# Reading an antibody interface on an archaeal exosome protein

The target, an exosome protein from unclassified Candidatus Bathyarchaeota: MPRNPRDLVEIEAYAHATEDPDRVKAAIENILPERFKGNVVYIREKLEGHYGNPIIVYRVNVENASEEFLLSLLERMSWEDKVSLRRNLDMHIGRHKILYLRFDKQEAYLGRLRAGYSDPICVRLKLKPHVFKKLPSLLELEGG

The starting antibody's heavy and light variable domains: VH: EVQLVESGGGLVQPKGSLKLSCAASGFTLSLSIYNWVRQAPGKGLEWVARIVILLDGDVTYYADSVKDRFTISRDDSQSMLYLQMNNLKTEDTAMYYCVRIFRDYWGQGTSVTVSS VL: DIQMTQSPASLSASVGETVTITCRASGNILFRLAWFQQKQGKSPQLLVYNADNLKDGVPSRFSGSGSGTQYSLKINSLQPEDFGSYYCQHRNFDSGTFGGGTKLEIK

A model of the two together, with the target as the first chain:
Amino acid sequence: MPRNPRDLVEIEAYAHATEDPDRVKAAIENILPERFKGNVVYIREKLEGHYGNPIIVYRVNVENASEEFLLSLLERMSWEDKVSLRRNLDMHIGRHKILYLRFDKQEAYLGRLRAGYSDPICVRLKLKPHVFKKLPSLLELEGG
Amino acid sequence: EVQLVESGGGLVQPKGSLKLSCAASGFTLSLSIYNWVRQAPGKGLEWVARIVILLDGDVTYYADSVKDRFTISRDDSQSMLYLQMNNLKTEDTAMYYCVRIFRDYWGQGTSVTVSS
Amino acid sequence: DIQMTQSPASLSASVGETVTITCRASGNILFRLAWFQQKQGKSPQLLVYNADNLKDGVPSRFSGSGSGTQYSLKINSLQPEDFGSYYCQHRNFDSGTFGGGTKLEIK
């Protein structure tokens, strides 16, 4: 059995009581590379907030495609966000060689990948060690 | 400094074969995306093929017009990309460009003429 | 496959004028559109990517816009060096369809 598998992409977003859950799901769909659209399983959980308000959480896991996913995201990200990622890479790296990216839900619903930190779509890329080691050089070529 | 130089073009007869090369300098090929793009004389640009270069393999995509006749490949040790073109047709006559994606580095192109 | 329809096919304009070139996609392309300039005898040069992101070094008189299926390239205050051919491209991860091009000529 796999123990903490590598080469994994985890996507998570919340739909709060005032939001249309279908639009949040559509926002996640717009982040996915084309060949994954319609080909991933959405895990949907209903949670109860502090005041009893319903919250829906969407989660998507994509296995064995973290390199392809990363390259797709980098191709679609704005120049400004790629420069910011390069300059602040240490703030986007967690324990266990995980790259954390956060995208604005409303922009993603429209089809744009823009960095966002208030109630974002969270993308966690669990990269293989040798891919993780190449992140700085990969981002250097992209941002110039 | 990034530089792409295409070579291997020339005159070839229909149904013949040709292998184009793209020399990439200034970086390694891993974790990158390249396109081949062509332009027939006096015509517009046409996307031909894409290679997504991963550390553990490649993913390739082809335009319908060249699928099963053209193969894109690479040699990391020489920082070379290739386009193997088989069963060539007069419609394949074009200037062929190698393009590195993200900041779009274009080579100067190599000319292919398919004529009897 | 997404098809790209670019218009106009040719355009005459004077230095100092503002022009707009459009591309229409057969389906929603989610801002995955690039604009290129090609001067005669030269390789194409990227102007705009992701529909509205200007590449470094491209003059600010160029701008891209649009959403969904319709996108535009605007060139304000044309300069002599802006004449040439222009192409849009849908940059999908598994394809890269170009529009038919627009030849921009001096009036």
């Amino acid at each position: 059995m796999p123990r903490n598998p590598r080469d994994l992409v985890e996507i998570e977003a919340y739909a709060h009581a005032t939001e249309d859950p279908d639009r949040v799901k559509a926002a996640i769909e717009n982040i996915l590379p084309e060949r994954f659209k319609g080909n991933v399983v959405y895990i949907r959980e209903k949670l109860e907030g502090h005041y009893g308000n319903p919250i829906i959480v969407y989660r998507v896991n994509v296995e064995n495609a973290s390199e392809e996913f990363l390259l797709s995201l980098l191709e679609r990200m704005s120049w400004e966000d790629k420069v910011s990622l390069r300059r602040n890479l240490d703030m986007h790296i967690g324990r266990h060689k995980i790259l954390y990216l956060r995208f604005d839900k409303q922009e993603a619903y429209l089809g744009r990948l823009r960095a966002g930190y208030s109630d974002p779509i969270c993308v966690r890329l669990k990269l293989k060690p040798h891919v993780f080691k190449k992140l700085p050089s990969l981002l250097e070529l992209e941002g110039g | 400094e990034v530089q792409l130089v295409e070579s291997g073009g020339g005159l070839v007869q229909p149904k013949g074969s040709l292998k184009l090369s793209c020399a990439a300098s200034g970086f390694t090929l891993s974790l990158s995306i390249y396109n081949w793009v062509r332009q027939a004389p006096g015509k517009g640009l046409e996307w031909v093929a894409r290679i997504v270069i991963l550390l553990d393999g490649d993913v390739t995509y082809y335009a319908d017009s060249v699928k099963d006749r053209f193969t894109i490949s690479r040699d990391d040790s020489q920082s070379m990309l290739y386009l193997q073109m088989n069963n060539l047709k007069t419609e394949d006559t074009a200037m062929y460009y190698c393009v590195r994606i993200f900041r779009d580095y274009w080579g100067q192109g190599t000319s292919v003429t398919v004529s009897s | 496959d997404i098809q790209m329809t670019q218009s106009p096919a040719s355009l005459s304009a004077s230095v100092g004028e503002t022009v707009t070139i459009t591309c229409r996609a057969s389906g929603n392309i989610l801002f995955r559109l690039a604009w290129f300039q090609q001067k005669q005898g030269k390789s194409p040069q990227l102007l705009v990517y992701n529909a509205d992101n200007l590449k470094d070094g491209v003059p600010s008189r160029f701008s891209g816009s649009g959403s969904g299926t319709q996108y535009s390239l605007k060139i304000n205050s044309l300069q002599p060096e802006d004449f040439g051919s222009y192409y849009c491209q849908h940059r999908n991860f598994d394809s890269g369809t170009f529009g038919g091009g627009t030849k921009l000529e001096i009036k």

The site centres on a helical stretch of the target carrying Glu67, Glu68, Leu71, Glu75 and Arg76. Around it lie Glu34, the segment from Leu110 to Arg114, and the residues from Lys128 to the C-terminus. Numbering is sequential along each chain. Antibody residues are always marked heavy or light; all others are the target's.

All structures are computed, and the effect of each substitution is inferred from prediction rather than measured. Each variant is compared with the baseline, the best design up to that point.

## 1. Heavy 28 and light 50

Identify the impact on binding of serine in place of heavy Thr28 with glutamate in place of light Asn50.

Result: Predicted binding strength increases, and this variant becomes the baseline. In CDR-L2, light Glu50 gives up the asparagine's hydrogen bonds to the backbone of Arg76 and Met77 but still rests against Arg76, whose positive charge plausibly suits an acid. Heavy Ser28, in CDR-H1, only grazes Lys134. Neither substitution can be credited alone.

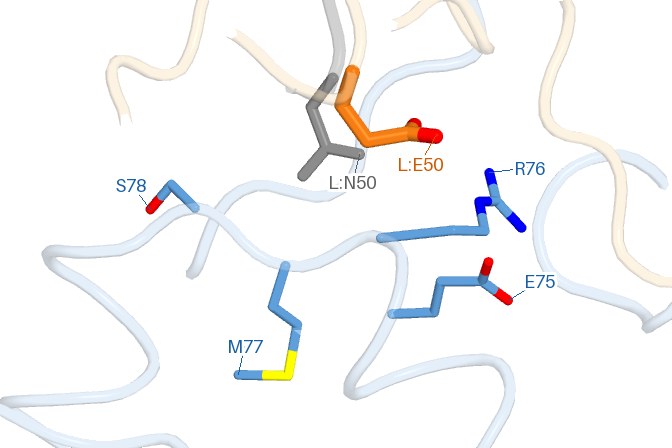
Glutamate in place of light Asn50 near Glu75, Arg76, Met77 and Ser78, with the old side chain gray, the new one orange and target residues blue. Dashes in these pictures mark polar contacts in a single prediction; some don't hold up in repeat predictions, and the text doesn't count them.

## 2. Heavy 32 and light 32

True or false: phenylalanine in place of heavy Ser32 with lysine in place of light Arg32 strengthens binding.

Result: False; predicted binding gets much weaker. Heavy Phe32 reaches Leu138, and light Lys32, in CDR-L1, forms a salt bridge with Glu34. However, heavy Leu55 loses Lys134 and heavy Phe102 loses Glu142. The bulky ring may displace neighbouring loops, though the lysine could also be responsible.

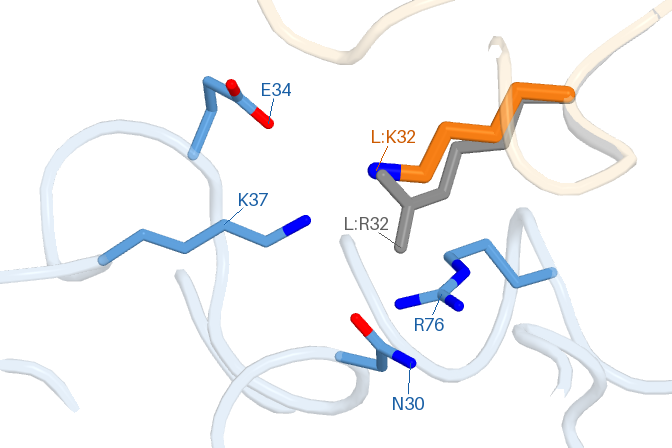
Lysine in place of light Arg32, with Asn30, Glu34, Lys37 and Arg76.

## 3. Light 31 and 52

How would binding shift with glutamate in place of light Phe31 and asparagine in place of light Asp52?

Result: It would likely weaken sharply. Light Glu31 pairs with Arg112, but the ring's packing across Leu110, Gly111 and Arg112 disappears. Neutral light Asn52 loses the aspartate's salt bridges to Arg112 and Arg114. One new ion pair apparently cannot repay these losses.

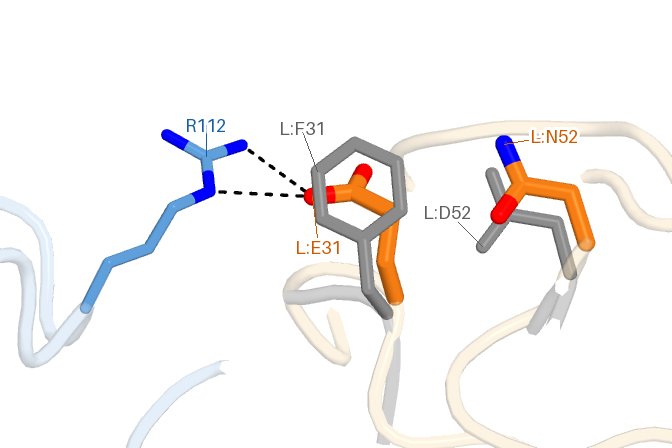
Glutamate in place of light Phe31 and asparagine in place of light Asp52 near Arg112, with the old binder overlaid on the new pose.

## 4. Heavy 103

With lysine in place of heavy Arg103, does the antibody bind more or less avidly?

Result: Apparently neither; predicted binding is about the same, and the baseline stays. This CDR-H3 arginine only brushes Trp79 and the target's tail. Lysine keeps the charge, hydrogen-bonds to the Leu141 backbone and lies against Glu142, without evident benefit.

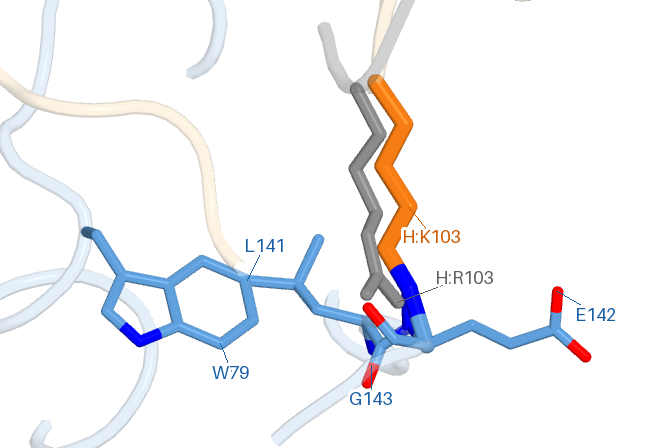
Lysine in place of heavy Arg103, with Trp79, Leu141, Glu142 and Gly143.

## 5. Heavy 28 and 32

Is a variant with glycine in place of heavy Ser28 and glutamine in place of heavy Ser32 worth pursuing?

Result: Not for binding, which is predicted to be essentially unchanged. Heavy Gly28 loses a marginal contact with Lys134, while heavy Gln32 merely skims Leu71, Leu138 and Leu141. Both positions seem peripheral with these side chains.

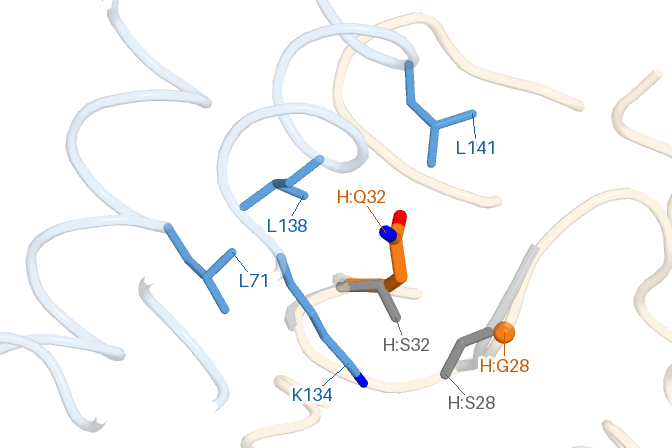
Glutamine in place of heavy Ser32 and glycine in place of heavy Ser28, with Leu71, Lys134, Leu138 and Leu141.

## 6. Heavy 104

Identify the impact on binding of glutamine in place of heavy Asp104.

Result: Predicted binding strength increases, making this the new baseline. Neither side chain at this CDR-H3 position touches the target steadily, so the effect looks indirect. Heavy Tyr61 gains a hydrogen bond to Glu68, heavy Arg103 settles against Leu141, and light Glu50 forms a salt bridge with Arg76, although light Asn92 loses its hydrogen bond to Glu34. Removing a negative charge may ease the approach to the target's acidic tail.

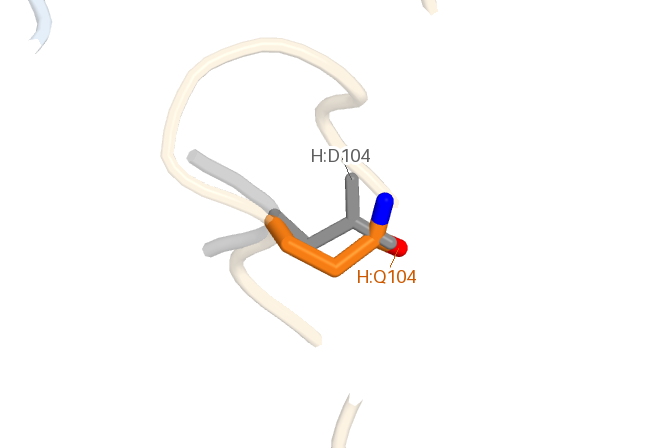
Glutamine in place of heavy Asp104, with no target residue close enough to be drawn.

## 7. Heavy 50 and light 91

True or false: leucine in place of heavy Arg50 with lysine in place of light Arg91 strengthens binding.

Result: False; predicted binding gets weaker. Both arginines, in CDR-H2 and CDR-L3 respectively, form salt bridges with Glu75. Light Lys91 preserves its bridge, but heavy Leu50 makes no lasting contact. Light Glu50 also loses its bridge to Arg76 and sits near the like-charged Glu75. Losing a positive partner for Glu75 is the likeliest cost.

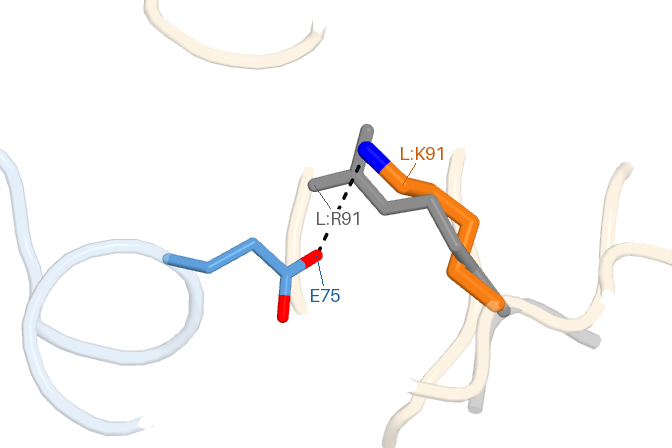
Lysine in place of light Arg91, with Glu75.

## 8. Heavy 55 and 103

How would binding shift with alanine in place of heavy Leu55 and lysine in place of heavy Arg103?

Result: It would probably not shift, so neither substitution is kept. Heavy Ala55, in CDR-H2, loses Val131 but retains contact with His130 and the backbone hydrogen bond to Glu67, which needs no large side chain. Heavy Lys103 stays against the tail, hydrogen-bonding to the Leu141 backbone.

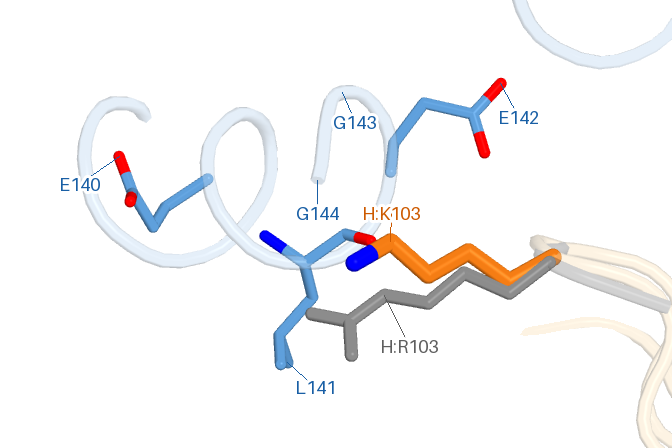
Lysine in place of heavy Arg103, with the target's tail from Glu140 to Gly144.

## 9. Heavy 103

With only lysine in place of heavy Arg103 on the current baseline, does the antibody bind more or less avidly?

Result: Apparently neither; predicted binding holds level and the arginine stays. Like arginine, lysine lies against Leu141, and its backbone hydrogen-bonds to that of Glu142. The two long cations seem interchangeable here, which suggests that the alanine in variant 8 also costs little.

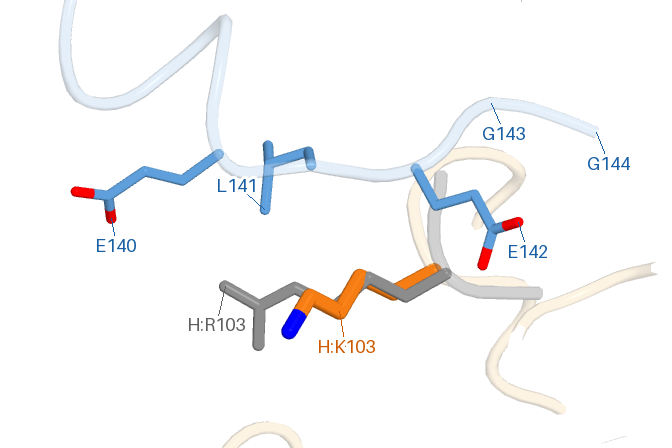
Lysine in place of heavy Arg103, beside Glu140, Leu141, Glu142, Gly143 and Gly144.

## 10. Heavy 32 and light 31

Is a variant with glycine in place of heavy Ser32 and histidine in place of light Phe31 worth pursuing?

Result: Yes, it is predicted to bind better and becomes the baseline. Light His31 keeps a ring against Leu110 and Arg112 and adds a hydrogen bond to the Leu110 backbone, which phenylalanine's side chain cannot make. Heavy Gly32, like the serine, only grazes Leu71, while heavy Leu54 gains contact with Glu68. The polar ring is an attractive explanation, but glycine may contribute.

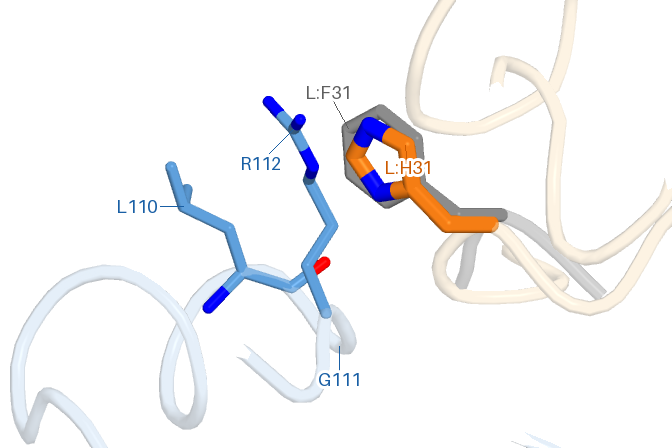
Histidine in place of light Phe31, with Leu110, Gly111 and Arg112.

## 11. Heavy 54 and light 30

Identify the impact on binding of asparagine in place of heavy Leu54 with aspartate in place of light Leu30.

Result: Predicted binding strength decreases greatly, and the model cannot place the antibody reliably. In the baseline, heavy Leu54 lies against Glu67 and Glu68, and light Leu30 against Gly111. Polar replacements may forfeit useful nonpolar packing, but without a trustworthy pose the cause is uncertain.

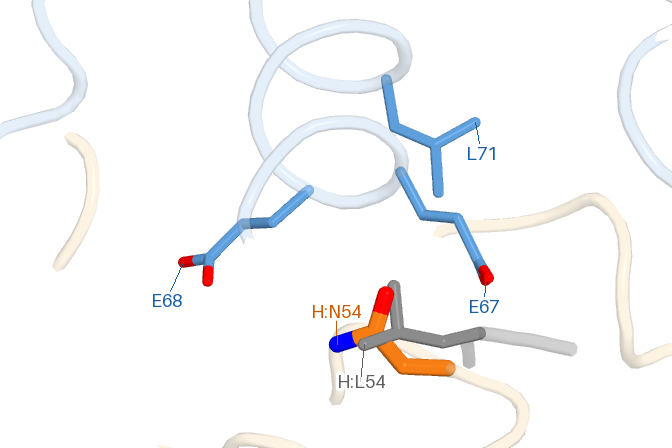
Asparagine in place of heavy Leu54 near Glu67, Glu68 and Leu71, with the variant overlaid on the baseline's pose.

## 12. Light 55 and 91

True or false: valine in place of light Lys55 with leucine in place of light Arg91 strengthens binding.

Result: False; predicted binding gets far weaker, again with no dependable pose. In the baseline, light Lys55 lightly contacts Glu142, and light Arg91 hydrogen-bonds to the backbone of Gly144. Leucine cannot replace that bond, and together the substitutions remove two positive charges near an acidic surface. Either could matter.

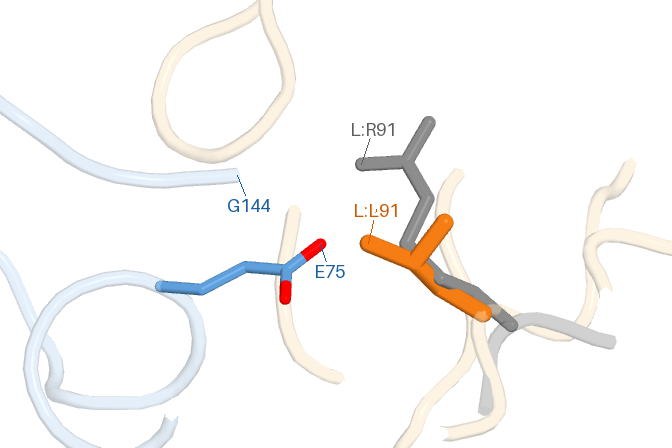
Leucine in place of light Arg91 near Glu75 and Gly144, with the variant overlaid on the baseline's pose.

## 13. Heavy 101 and light 52

How would binding shift with aspartate in place of heavy Ile101 and glutamine in place of light Asp52?

Result: It would likely weaken a great deal. In CDR-H3, isoleucine's packing against Glu75 gives way to a close approach of two negative charges. Light Gln52 touches Arg112 but loses both salt bridges. Repulsion and lost pairing probably both hurt, though their shares cannot be separated.

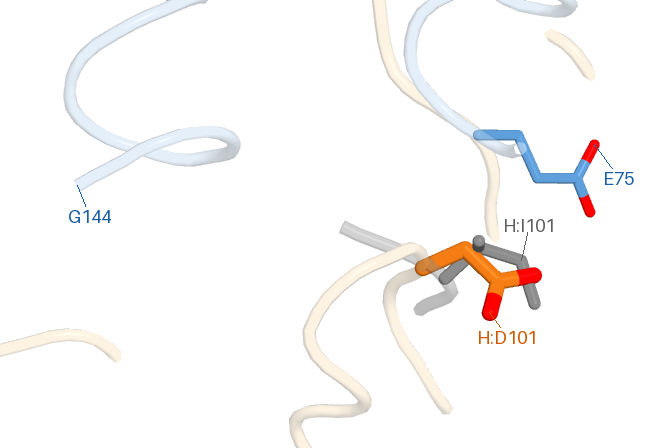
Aspartate in place of heavy Ile101, with Glu75 and Gly144.

## 14. Light 30 and 50

With tyrosine in place of light Leu30 and asparagine in place of light Glu50, does the antibody bind more or less avidly?

Result: Less avidly, the prediction suggests, so the baseline stays. Light Tyr30 covers Leu110 as well as Gly111. Light Asn50 regains a hydrogen bond to the Arg76 backbone but gives up the salt bridge, and light Asp52 loses Arg114. Alongside variant 1, this points to glutamate at light 50, although neither comparison isolates it.

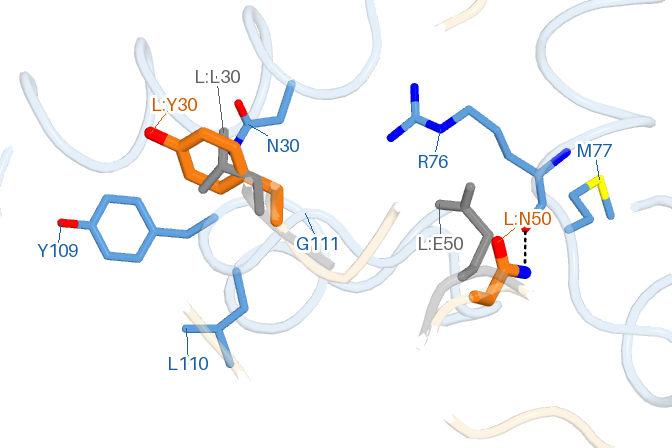
Tyrosine in place of light Leu30 and asparagine in place of light Glu50, with Asn30, Arg76, Met77, Tyr109, Leu110 and Gly111.

## What this target wants

Variant 10 is the best design, with a confidently modelled interface and far better predicted binding than the start. It carries heavy Ser28, Gly32 and Gln104, and light His31 and Glu50.

Its sequences: VH: EVQLVESGGGLVQPKGSLKLSCAASGFSLSLGIYNWVRQAPGKGLEWVARIVILLDGDVTYYADSVKDRFTISRDDSQSMLYLQMNNLKTEDTAMYYCVRIFRQYWGQGTSVTVSS VL: DIQMTQSPASLSASVGETVTITCRASGNILHRLAWFQQKQGKSPQLLVYEADNLKDGVPSRFSGSGSGTQYSLKINSLQPEDFGSYYCQHRNFDSGTFGGGTKLEIK

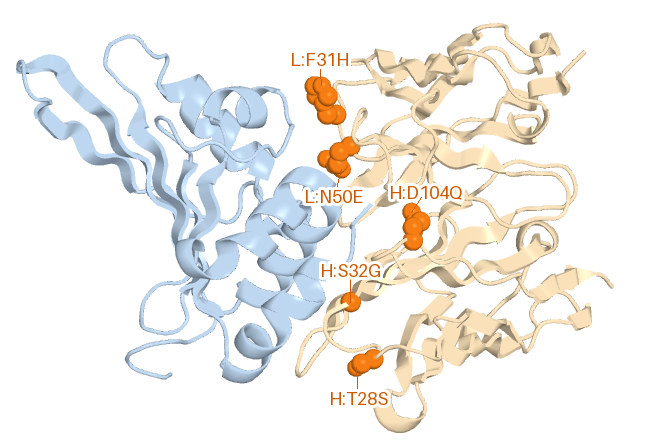
The final complex, with the target pale blue, the antibody pale orange and side chains that differ from the start as orange spheres.

The predictions favor matching charge patch by patch. Heavy Arg50 meets Glu75, and light Arg91 reaches the tail. Light Glu50 meets Arg76, light Asp52 pairs with Arg112 and Arg114, and heavy Asp56 with Lys128.

Around these pairs, they favor nonpolar side chains at heavy 54, heavy 101 and light 30, and a hydrogen-bonding ring at light 31. Heavy Phe102 packs against Leu71 and Leu74 in the final model but is never varied. Heavy 28, 55 and 103 tolerate the replacements tried.

Most of this evidence comes from paired substitutions; the only isolated gain is neutral glutamine at heavy 104. With that caution, the predictions argue against an aromatic ring at heavy 32, an acid at heavy 101 beside Glu75, neutralizing light Asp52, or stripping the positive charge from heavy 50 or light 91.